Side-chain variants of an antibody Fv against D-proline reductase

Target, bacterial D-proline reductase (dithiol), possibly a single domain: MQIAKKAIPYTPNPKPLHEMNIMIVSTAGVHHKDQEPFNTDPTVGDASFRIIPGDVNSAELTVTHAAPKEHYNTDAPKEDINCVFPIDRLRELAADGEIKGLAEKHITMMGYSMRLKKINEETIPALVKEVVRSQADGVLLTAG

Starting Fv: VH: QVQLQESGPGLVKPSQTLSLTCSFSGFSIDTAGIKVGWIRQPSGKGLEWLAYINDNDQKEYNPSLKSRLTISKDTSKNQVSLKITSVTAADTAVYFCARADDSGETYWGQGTLVTVSS VL: DIQMTQSTSSLSASVGDRVTITCRASQRVASFLAWYQQKPGKAVKLLIYYVSTLQSGVPSRFSGSGSGTDYTLTISSLQQEDFATYFCQQMLHIPRTFGQGTKLEIK

The two are predicted to dock like this:
């Protein structure tokens, strides 16, 4: 996962954690089994993202990813998605009152693309628009 | 501005192949997260999704029709095409081209009527 | 296939009324739910996607809500131009199925 060096947009006076709805943004290639898999051609990759609904059944999620296996092995996430997309763990924290809840949607992409200009100019602006629309209080970034 | 325009044969005889073309402007099918596809509406009836093709040339087909459908794109012409083989009267419908993105936002063409009749 | 059921096929109302149109999915669609308007002889128009996100240019009298399997489209004050058929669509599962439509007739 690439972490931006520039300032992240910041809400003044952030809420206590127990008052936050949390969105997951993941580069681990997670998608619903009925959504289009990410393009795994290593000469191209995939610059698109998927929206994962906040009330999704985690057993219906899977992964596709083009990264070399020594950088990201998809065997464990295919057995338990929570190792790269901890939606059930966040649900447990919400049930325990540690966070208010989960955002109504989450965002996933494959963190492997040869189309860096396309990612910067098309994908990231669209993703930021969806994060802003979600009105999530916090974002959990995960990678594969 | 996003615009999509369908073109088709108008009239097709039973057992022939129906070919449709969607010409669009205001975006490229190679834009990340964009897919273009087809929905049809028989007269006085509901909407039936047929197929999508995305920027990675990945294709989705309605399983009930998949053996008869072929979707393809021509990025240089800004076109997406659909073929439906072995048509019958049940394939008579208005055919719409639509663009969808990762957020679920869609844009639709005006539709083109195709009648299957001998 | 996921069945999208609009229990009311035709609904009559007067200008100014609050109108609610319902859509039920045969299984969870995880908020991947859109609403469309189609006027006679016209193209299909997107009103709302992702349950409640209003498409640009759509009047604010339209709103959407729901979760799980039950979703609603609400028109807060019906206008003459709102005479149309309204469809829901789920966009999570393949095939991307539509409801059969609810025809809204102005008294």
């Amino acid at each position: 996962m690439q972490i931006a060096k520039k300032a992240i947009p910041y809400t003044p006076n952030p809420k206590p954690l127990h008052e936050m709805n949390i969105m997951i943004v993941s580069t681990a290639g997670v998608h619903h089994k009925d959504q289009e898999p990410f393009n795994t051609d290593p000469t191209v990759g995939d610059a698109s993202f998927r929206i994962i609904p906040g009330d999704v059944n985690s057993a219906e999620l899977t992964v596709t990813h083009a990264a070399p296996k020594e950088h990201y092995n998809t065997d464990a996430p295919k057995e338990d998605i929570n190792c790269v997309f901890p939606i059930d763990r966040l649900r447990e924290l919400a049930a325990d009152g540690e966070i208010k809840g989960l955002a109504e949607k989450h965002i996933t992409m494959m963190g492997y693309s040869m189309r860096l200009k396309k990612i910067n100019e098309e994908t990231i602006p669209a993703l930021v628009k969806e994060v802003v629309r979600s009105q999530a209080d916090g974002v959990l970034l995960t990678a594969g | 501005q996003v615009q999509l325009q369908e073109s088709g044969p108008g009239l097709v005889k039973p057992s022939q192949t129906l070919s449709l073309t969607c010409s669009f402007s205001g975006f490229s099918i190679d834009t990340a997260g964009i897919k273009v596809g087809w929905i049809r509406q028989p007269s006085g009836k509901g909407l039936e999704w047929l197929a999508y093709i995305n920027d990675n040339d990945q294709k989705e087909y309605n399983p009930s029709l998949k053996s008869r459908l072929t979707i393809s794109k021509d990025t240089s012409k800004n076109q997406v095409s659909l073929k439906i083989t072995s048509v019958t009267a049940a394939d008579t419908a208005v055919y719409f081209c639509a663009r969808a993105d990762d957020s679920g936002e869609t844009y639709w063409g005006q539709g083109t009527l195709v009648t299957v009749s001998s | 296939d996921i069945q999208m059921t609009q229990s009311t096929s035709s609904l009559s109302a007067s200008v100014g009324d609050r109108v609610t149109i319902t859509c039920r999915a045969s299984q969870r669609v995880a908020s991947f739910l859109a609403w469309y308007q189609q006027k006679p002889g016209k193209a299909v128009k997107l009103l709302i996607y992702y349950v409640s996100t209003l498409q640009s240019g759509v009047p604010s009298r339209f709103s959407g809500s729901g979760s799980g399997t039950d979703y609603t489209l609400t028109i807060s004050s019906l206008q003459q131009e709102d005479f149309a058929t309204y469809f829901c669509q789920q966009m999570l599962h393949i095939p991307r199925t539509f409801g059969q439509g609810t025809k809204l007739e102005i008294k």

The site combined an acidic loop (target D34 and E36), a largely nonpolar stretch (F49, I51, P53 and V56) bordered by H32, D55 and E60, and a helical surface carrying K118 and E122. In the starting design, VL lay over target I51, P53 and D34, while VH reached E36, F49 and K118.

Residues are numbered sequentially along each chain, without an antibody numbering scheme, and binder positions are marked VH or VL. All structures and binding effects described here were computed, and none was measured. Each variant was made from the current lead, the best design up to that point, and compared with it.

The series began with VL A30->Y in CDR-L1, where alanine touched only target P53. The variant came out far ahead in the prediction and became the current lead. Tyrosine kept that contact, spread across target H32, V56 and E60, and hydrogen-bonded to E60. Its ring probably covered surface that a methyl group could not reach, outweighing the hydrogen bonds lost from VH N54 to target E36 and from VL Y50 to the target E104 backbone.

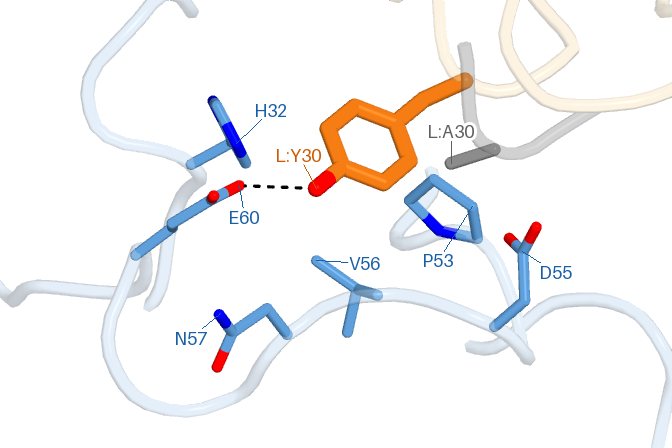
VL A30->Y, with the old side chain in gray, the new one in orange, and target residues including H32, P53, V56 and E60 in blue. Here and below, any dashes link polar atoms that lie close in one sampled model; the text counts only contacts that most of the models share.

In CDR-L3, VL L92->N replaced a leucine that now rested against target D34. This variant ranked worse. Asparagine only grazed target D34 and Q35, VL F32 lost its contact with target P53, and the salt bridge from VH K35 to target E36 disappeared. A smaller, polar side chain apparently filled this space less well.

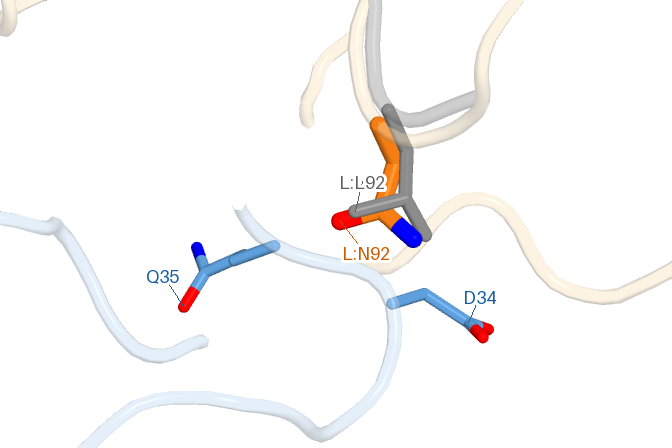
VL L92->N beside target D34 and Q35.

VH N56->W changed a CDR-H2 asparagine that hydrogen-bonded to target R115. The mutation was predicted to be neutral and was not kept. Tryptophan lay against target N39 instead, and VH D55 lost its salt bridge to target K118. The new packing may simply have offset the polar contacts given up.

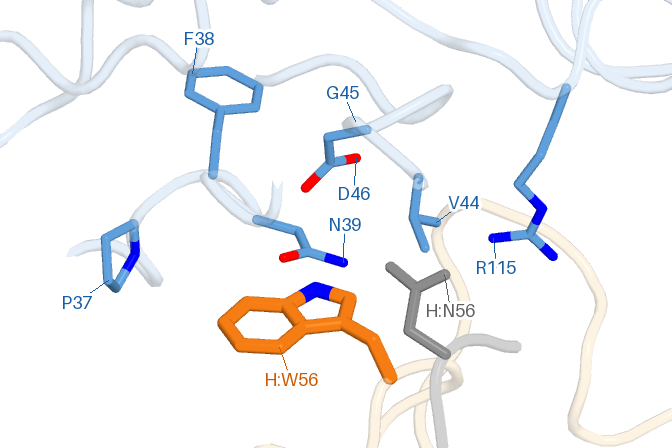
VH N56->W with nearby target residues including N39, D46 and R115.

The CDR-H3 mutation VH D102->Y replaced an aspartate that touched target F49 and hydrogen-bonded to its backbone. It ranked about level with the current lead, which stayed in place. Tyrosine contacted target F49 and A126 but gave up the backbone bond, suggesting an even trade of polar for nonpolar contact.

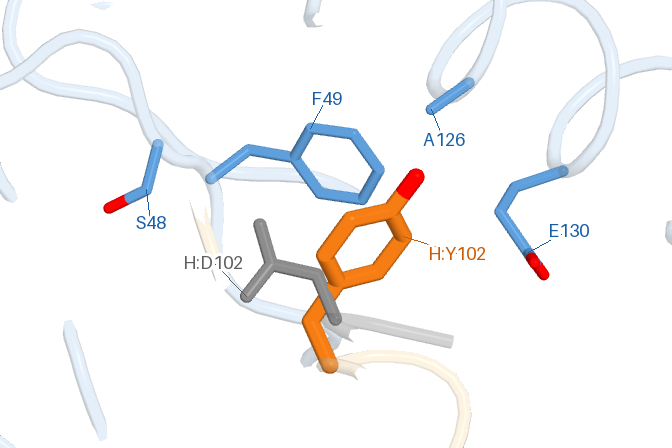
VH D102->Y among target S48, F49, A126 and E130.

Next came VL Y50->V in CDR-L2, where the tyrosine leaned on target I51 and K105. The variant was expected to be a weaker binder and was dropped. Valine made no lasting contact with the target. Although hydrophobic, it was probably too short to reach the isoleucine and the lysine's hydrocarbon stem.

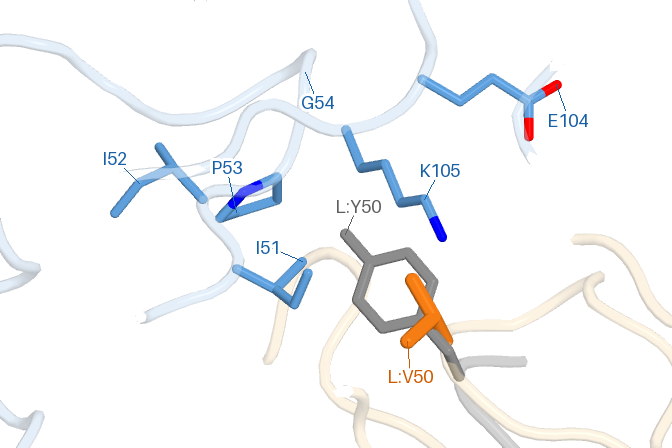
VL Y50->V facing target I51, P53, E104 and K105.

VH E60->R reversed the charge of a CDR-H2 glutamate that lay against another glutamate, target E36. The mutation was predicted to be beneficial and joined VL Y30 in the current lead. Arginine stayed against target E36 and formed a salt bridge with it. That glutamate also gained a hydrogen bond from VH Y52 and lost its bridge to VH K35. Turning repulsion into attraction was the likely source of the gain.

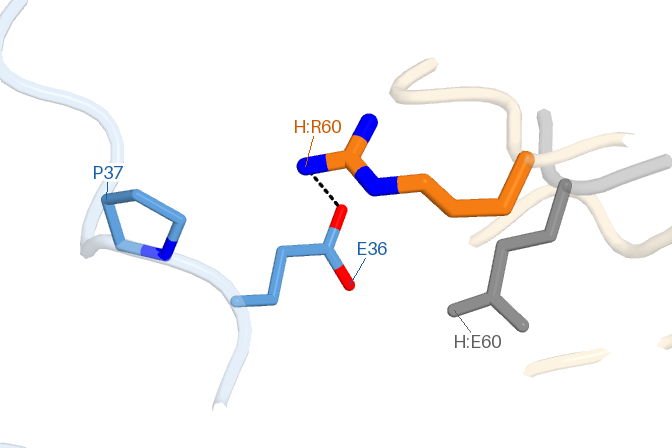
VH E60->R next to target E36 and P37.

In the same loop, VH D55->N removed the charge from an aspartate paired with target K118. By the model, the variant was about as likely to bind as the current lead, and it was not adopted. Asparagine held no stable target contact. The salt bridge may have contributed little, as often happens when water competes for both charges.

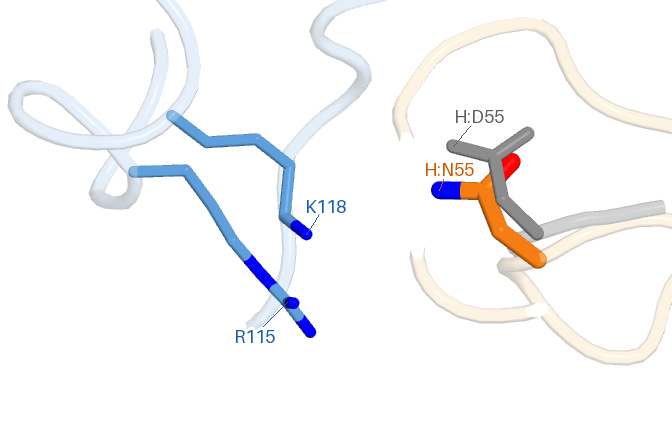
VH D55->N near target R115 and K118.

VH D30->A shortened a CDR-H1 residue whose backbone hydrogen-bonded to target K118. The prediction was essentially unchanged, and the aspartate stayed. Alanine made the same bond, presumably because a main-chain contact depended little on the side chain.

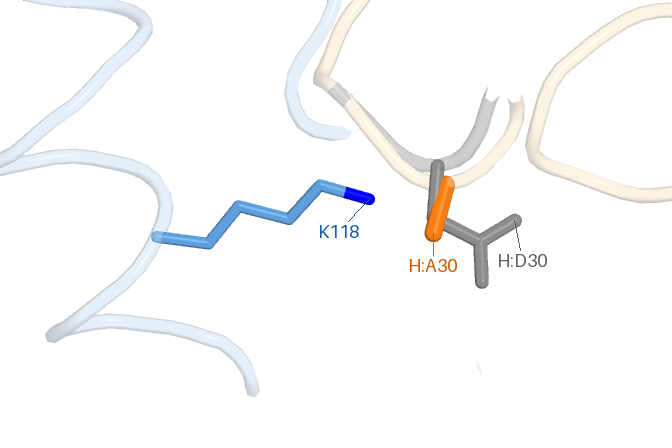
VH D30->A alongside target K118.

One position along, VH T31->Q lengthened a threonine that only brushed target K118 and E122. The variant ranked about the same and was set aside. Glutamine settled against target E122, but the contact may have been too modest to repay the cost of ordering a flexible side chain.

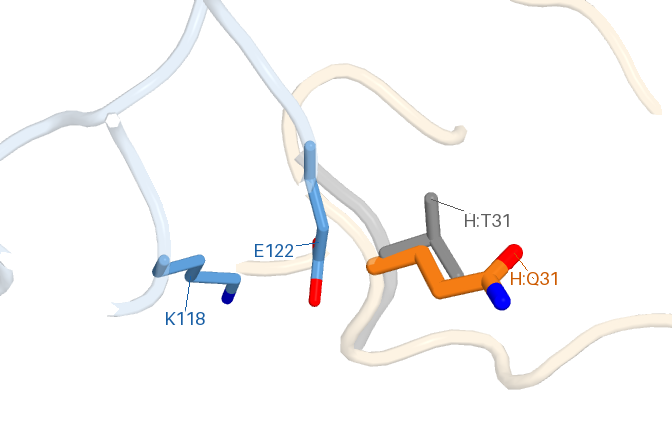
VH T31->Q with target K118 and E122.

VL L92->Y put an aromatic ring in place of the leucine touching target D34. It came out far behind in the prediction. Tyrosine hydrogen-bonded to target H32 and pressed against H32 and P53, but it no longer touched D34. Packing was also lost between VL H93 and target D34, and between VL Y30 and target E60. The bulky ring probably disturbed its neighbors at a cost that its own new contacts could not cover.

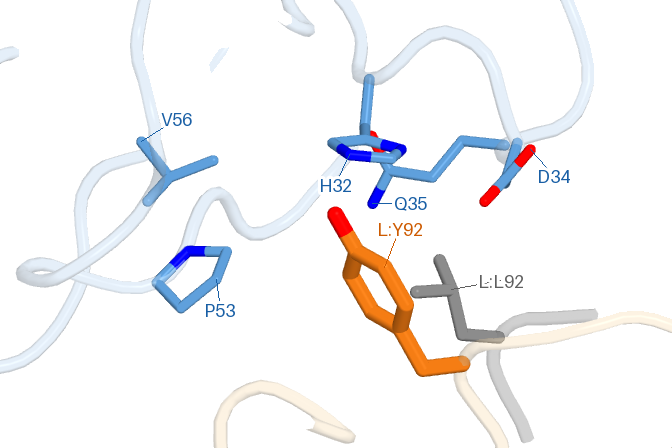
VL L92->Y among target H32, D34, Q35, P53 and V56.

With VH Y52->N, a smaller residue replaced the tyrosine that hydrogen-bonded to target E36. This was predicted to be neutral, leaving the current lead as it was. Asparagine scarcely reached the glutamate, but VH K35 regained its salt bridge there. One partner seemed able to stand in for the other.

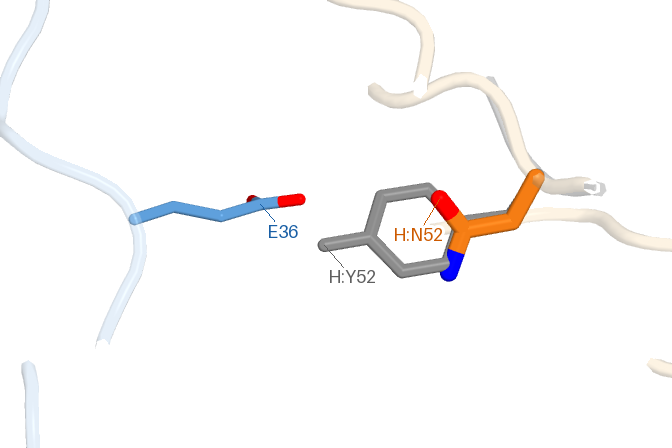
VH Y52->N beside target E36.

VH D102->F exchanged the aspartate that lay against target S48 and F49 and bonded to the F49 backbone. The variant came out level in the prediction and was not carried forward. Phenylalanine touched target F49, I51, A126 and E130, while the backbone bond disappeared and VL F32 lost contact with target I51. As with tyrosine here, broader packing appeared only to balance what was lost.

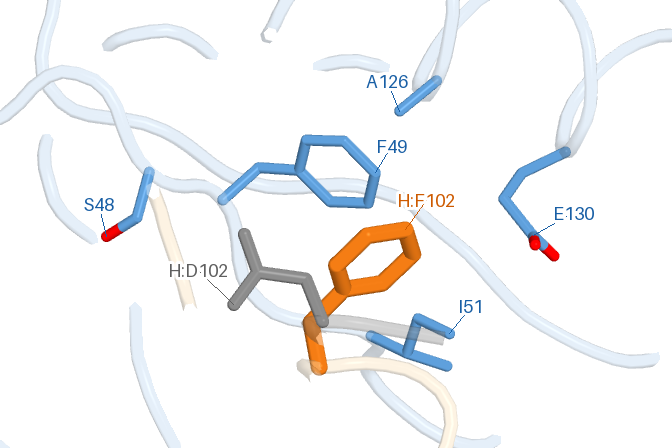
VH D102->F with target S48, F49, I51, A126 and E130.

VL L92->H substituted histidine for the leucine resting on target D34. By the model, this variant was less likely to bind. Histidine touched both target H32 and D34, yet VL Y30 lost packing against target D55 and E60, and VL F32 against target P53. Keeping the contact with target D34 was evidently not enough, and the polar ring may have unsettled the CDR-L1 aromatics.

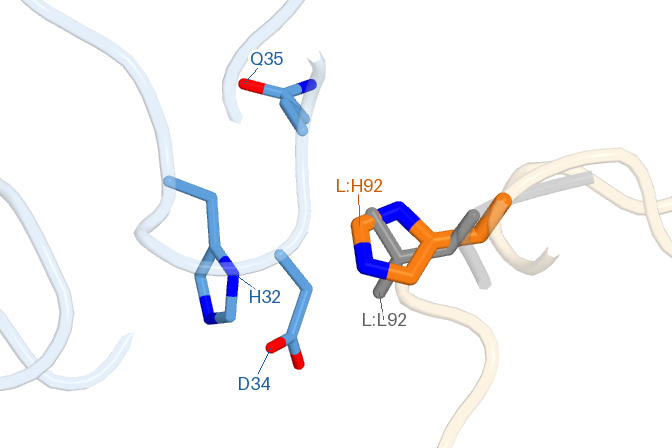
VL L92->H near target H32, D34 and Q35.

The mutation VL L92->N was then made in the lead that carried VH R60, where the leucine still contacted target D34. It ranked far worse. Asparagine again made only glancing contact with target D34 and Q35. VL Y30 gained a hydrogen bond to target H32 but came away from target D55 and V56. Every replacement tried at VL 92 had cost VL Y30 some packing, suggesting that leucine's size and shape helped seat that tyrosine.

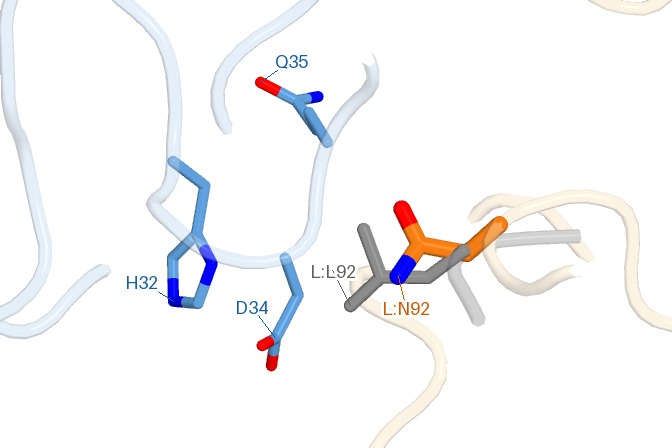
VL L92->N with target H32, D34 and Q35.

VL Y30->F removed the hydroxyl from the tyrosine that covered target H32, P53, D55, V56 and E60 and hydrogen-bonded to E60. The variant was expected to be a weaker binder, so tyrosine remained. Phenylalanine preserved the other contacts but lost both the packing and the bond to target E60. Since no contacts changed elsewhere, the hydroxyl's reach to that carboxylate most likely accounted for the difference.

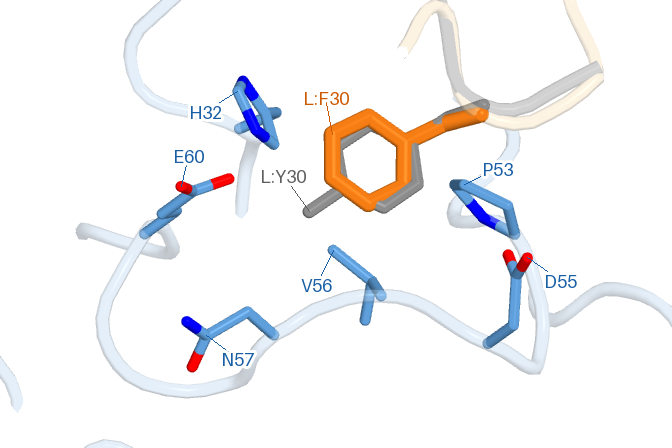
VL Y30->F among target H32, P53, D55, V56 and E60.

In CDR-L3, VL H93->K replaced a histidine that touched target D34 and hydrogen-bonded to it. The variant ranked better and became the current lead. Lysine kept the packing and formed a salt bridge with target D34, which also gained a hydrogen bond from VL Q27. VH N56 and Q58 picked up contacts with target V44 and N39, respectively, while hydrogen bonds from VH Y52 to target E36 and from VH N56 to target D46 were lost. Lysine's full positive charge probably suited the acidic loop better than a mostly neutral histidine.

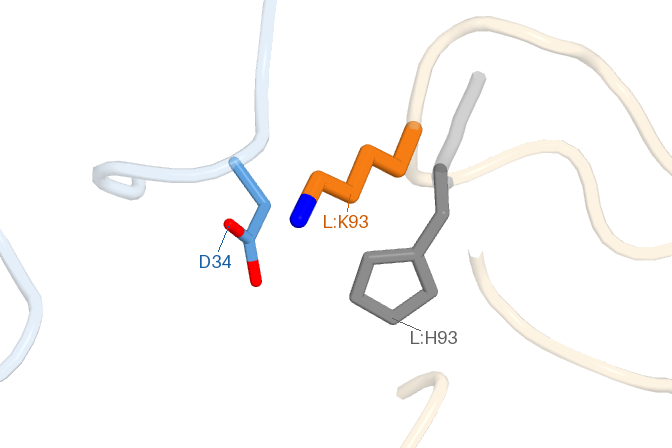
VL H93->K next to target D34.

The best design overall carried VL A30->Y, VH E60->R and VL H93->K. It was expected to be a far stronger binder than the starting Fv, and its interface was predicted with confidence.

Final Fv: VH: QVQLQESGPGLVKPSQTLSLTCSFSGFSIDTAGIKVGWIRQPSGKGLEWLAYINDNDQKRYNPSLKSRLTISKDTSKNQVSLKITSVTAADTAVYFCARADDSGETYWGQGTLVTVSS VL: DIQMTQSTSSLSASVGDRVTITCRASQRVYSFLAWYQQKPGKAVKLLIYYVSTLQSGVPSRFSGSGSGTDYTLTISSLQQEDFATYFCQQMLKIPRTFGQGTKLEIK

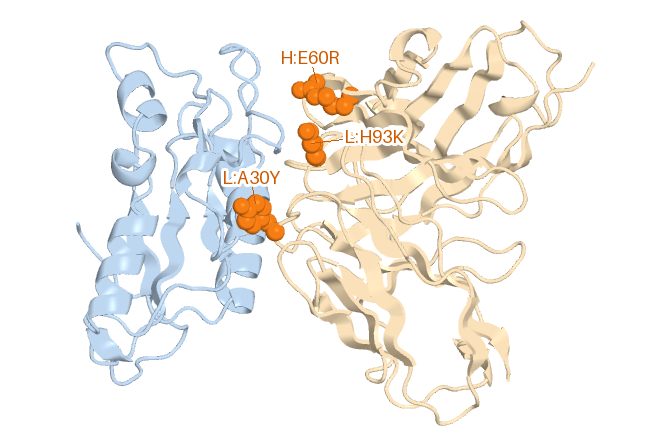
The whole final complex, with the target in pale blue, the binder in pale orange and the side chains that differ from the start as orange spheres.

Against this target, the predictions favored aromatic cover for the nonpolar stretch and positive charge facing the acidic loop. At VL 30 they favored tyrosine, with its ring over target H32, P53 and V56 and its hydroxyl at target E60. Tyrosine was also preferred at VL 50, where it reached target I51 and K105, and leucine outranked every alternative tried at VL 92. The acidic loop was best matched by arginine at VH 60 opposite target E36 and lysine at VL 93 opposite target D34.

The choices to avoid, by the same predictions, were short side chains at VL 30 or 50, loss of the VL Y30 hydroxyl, an acid at VH 60, and either a small polar residue or an aromatic ring at VL 92. VH positions 30, 31, 52, 55, 56 and 102 tolerated the mutations tried without a predicted gain, even where those mutations added contacts.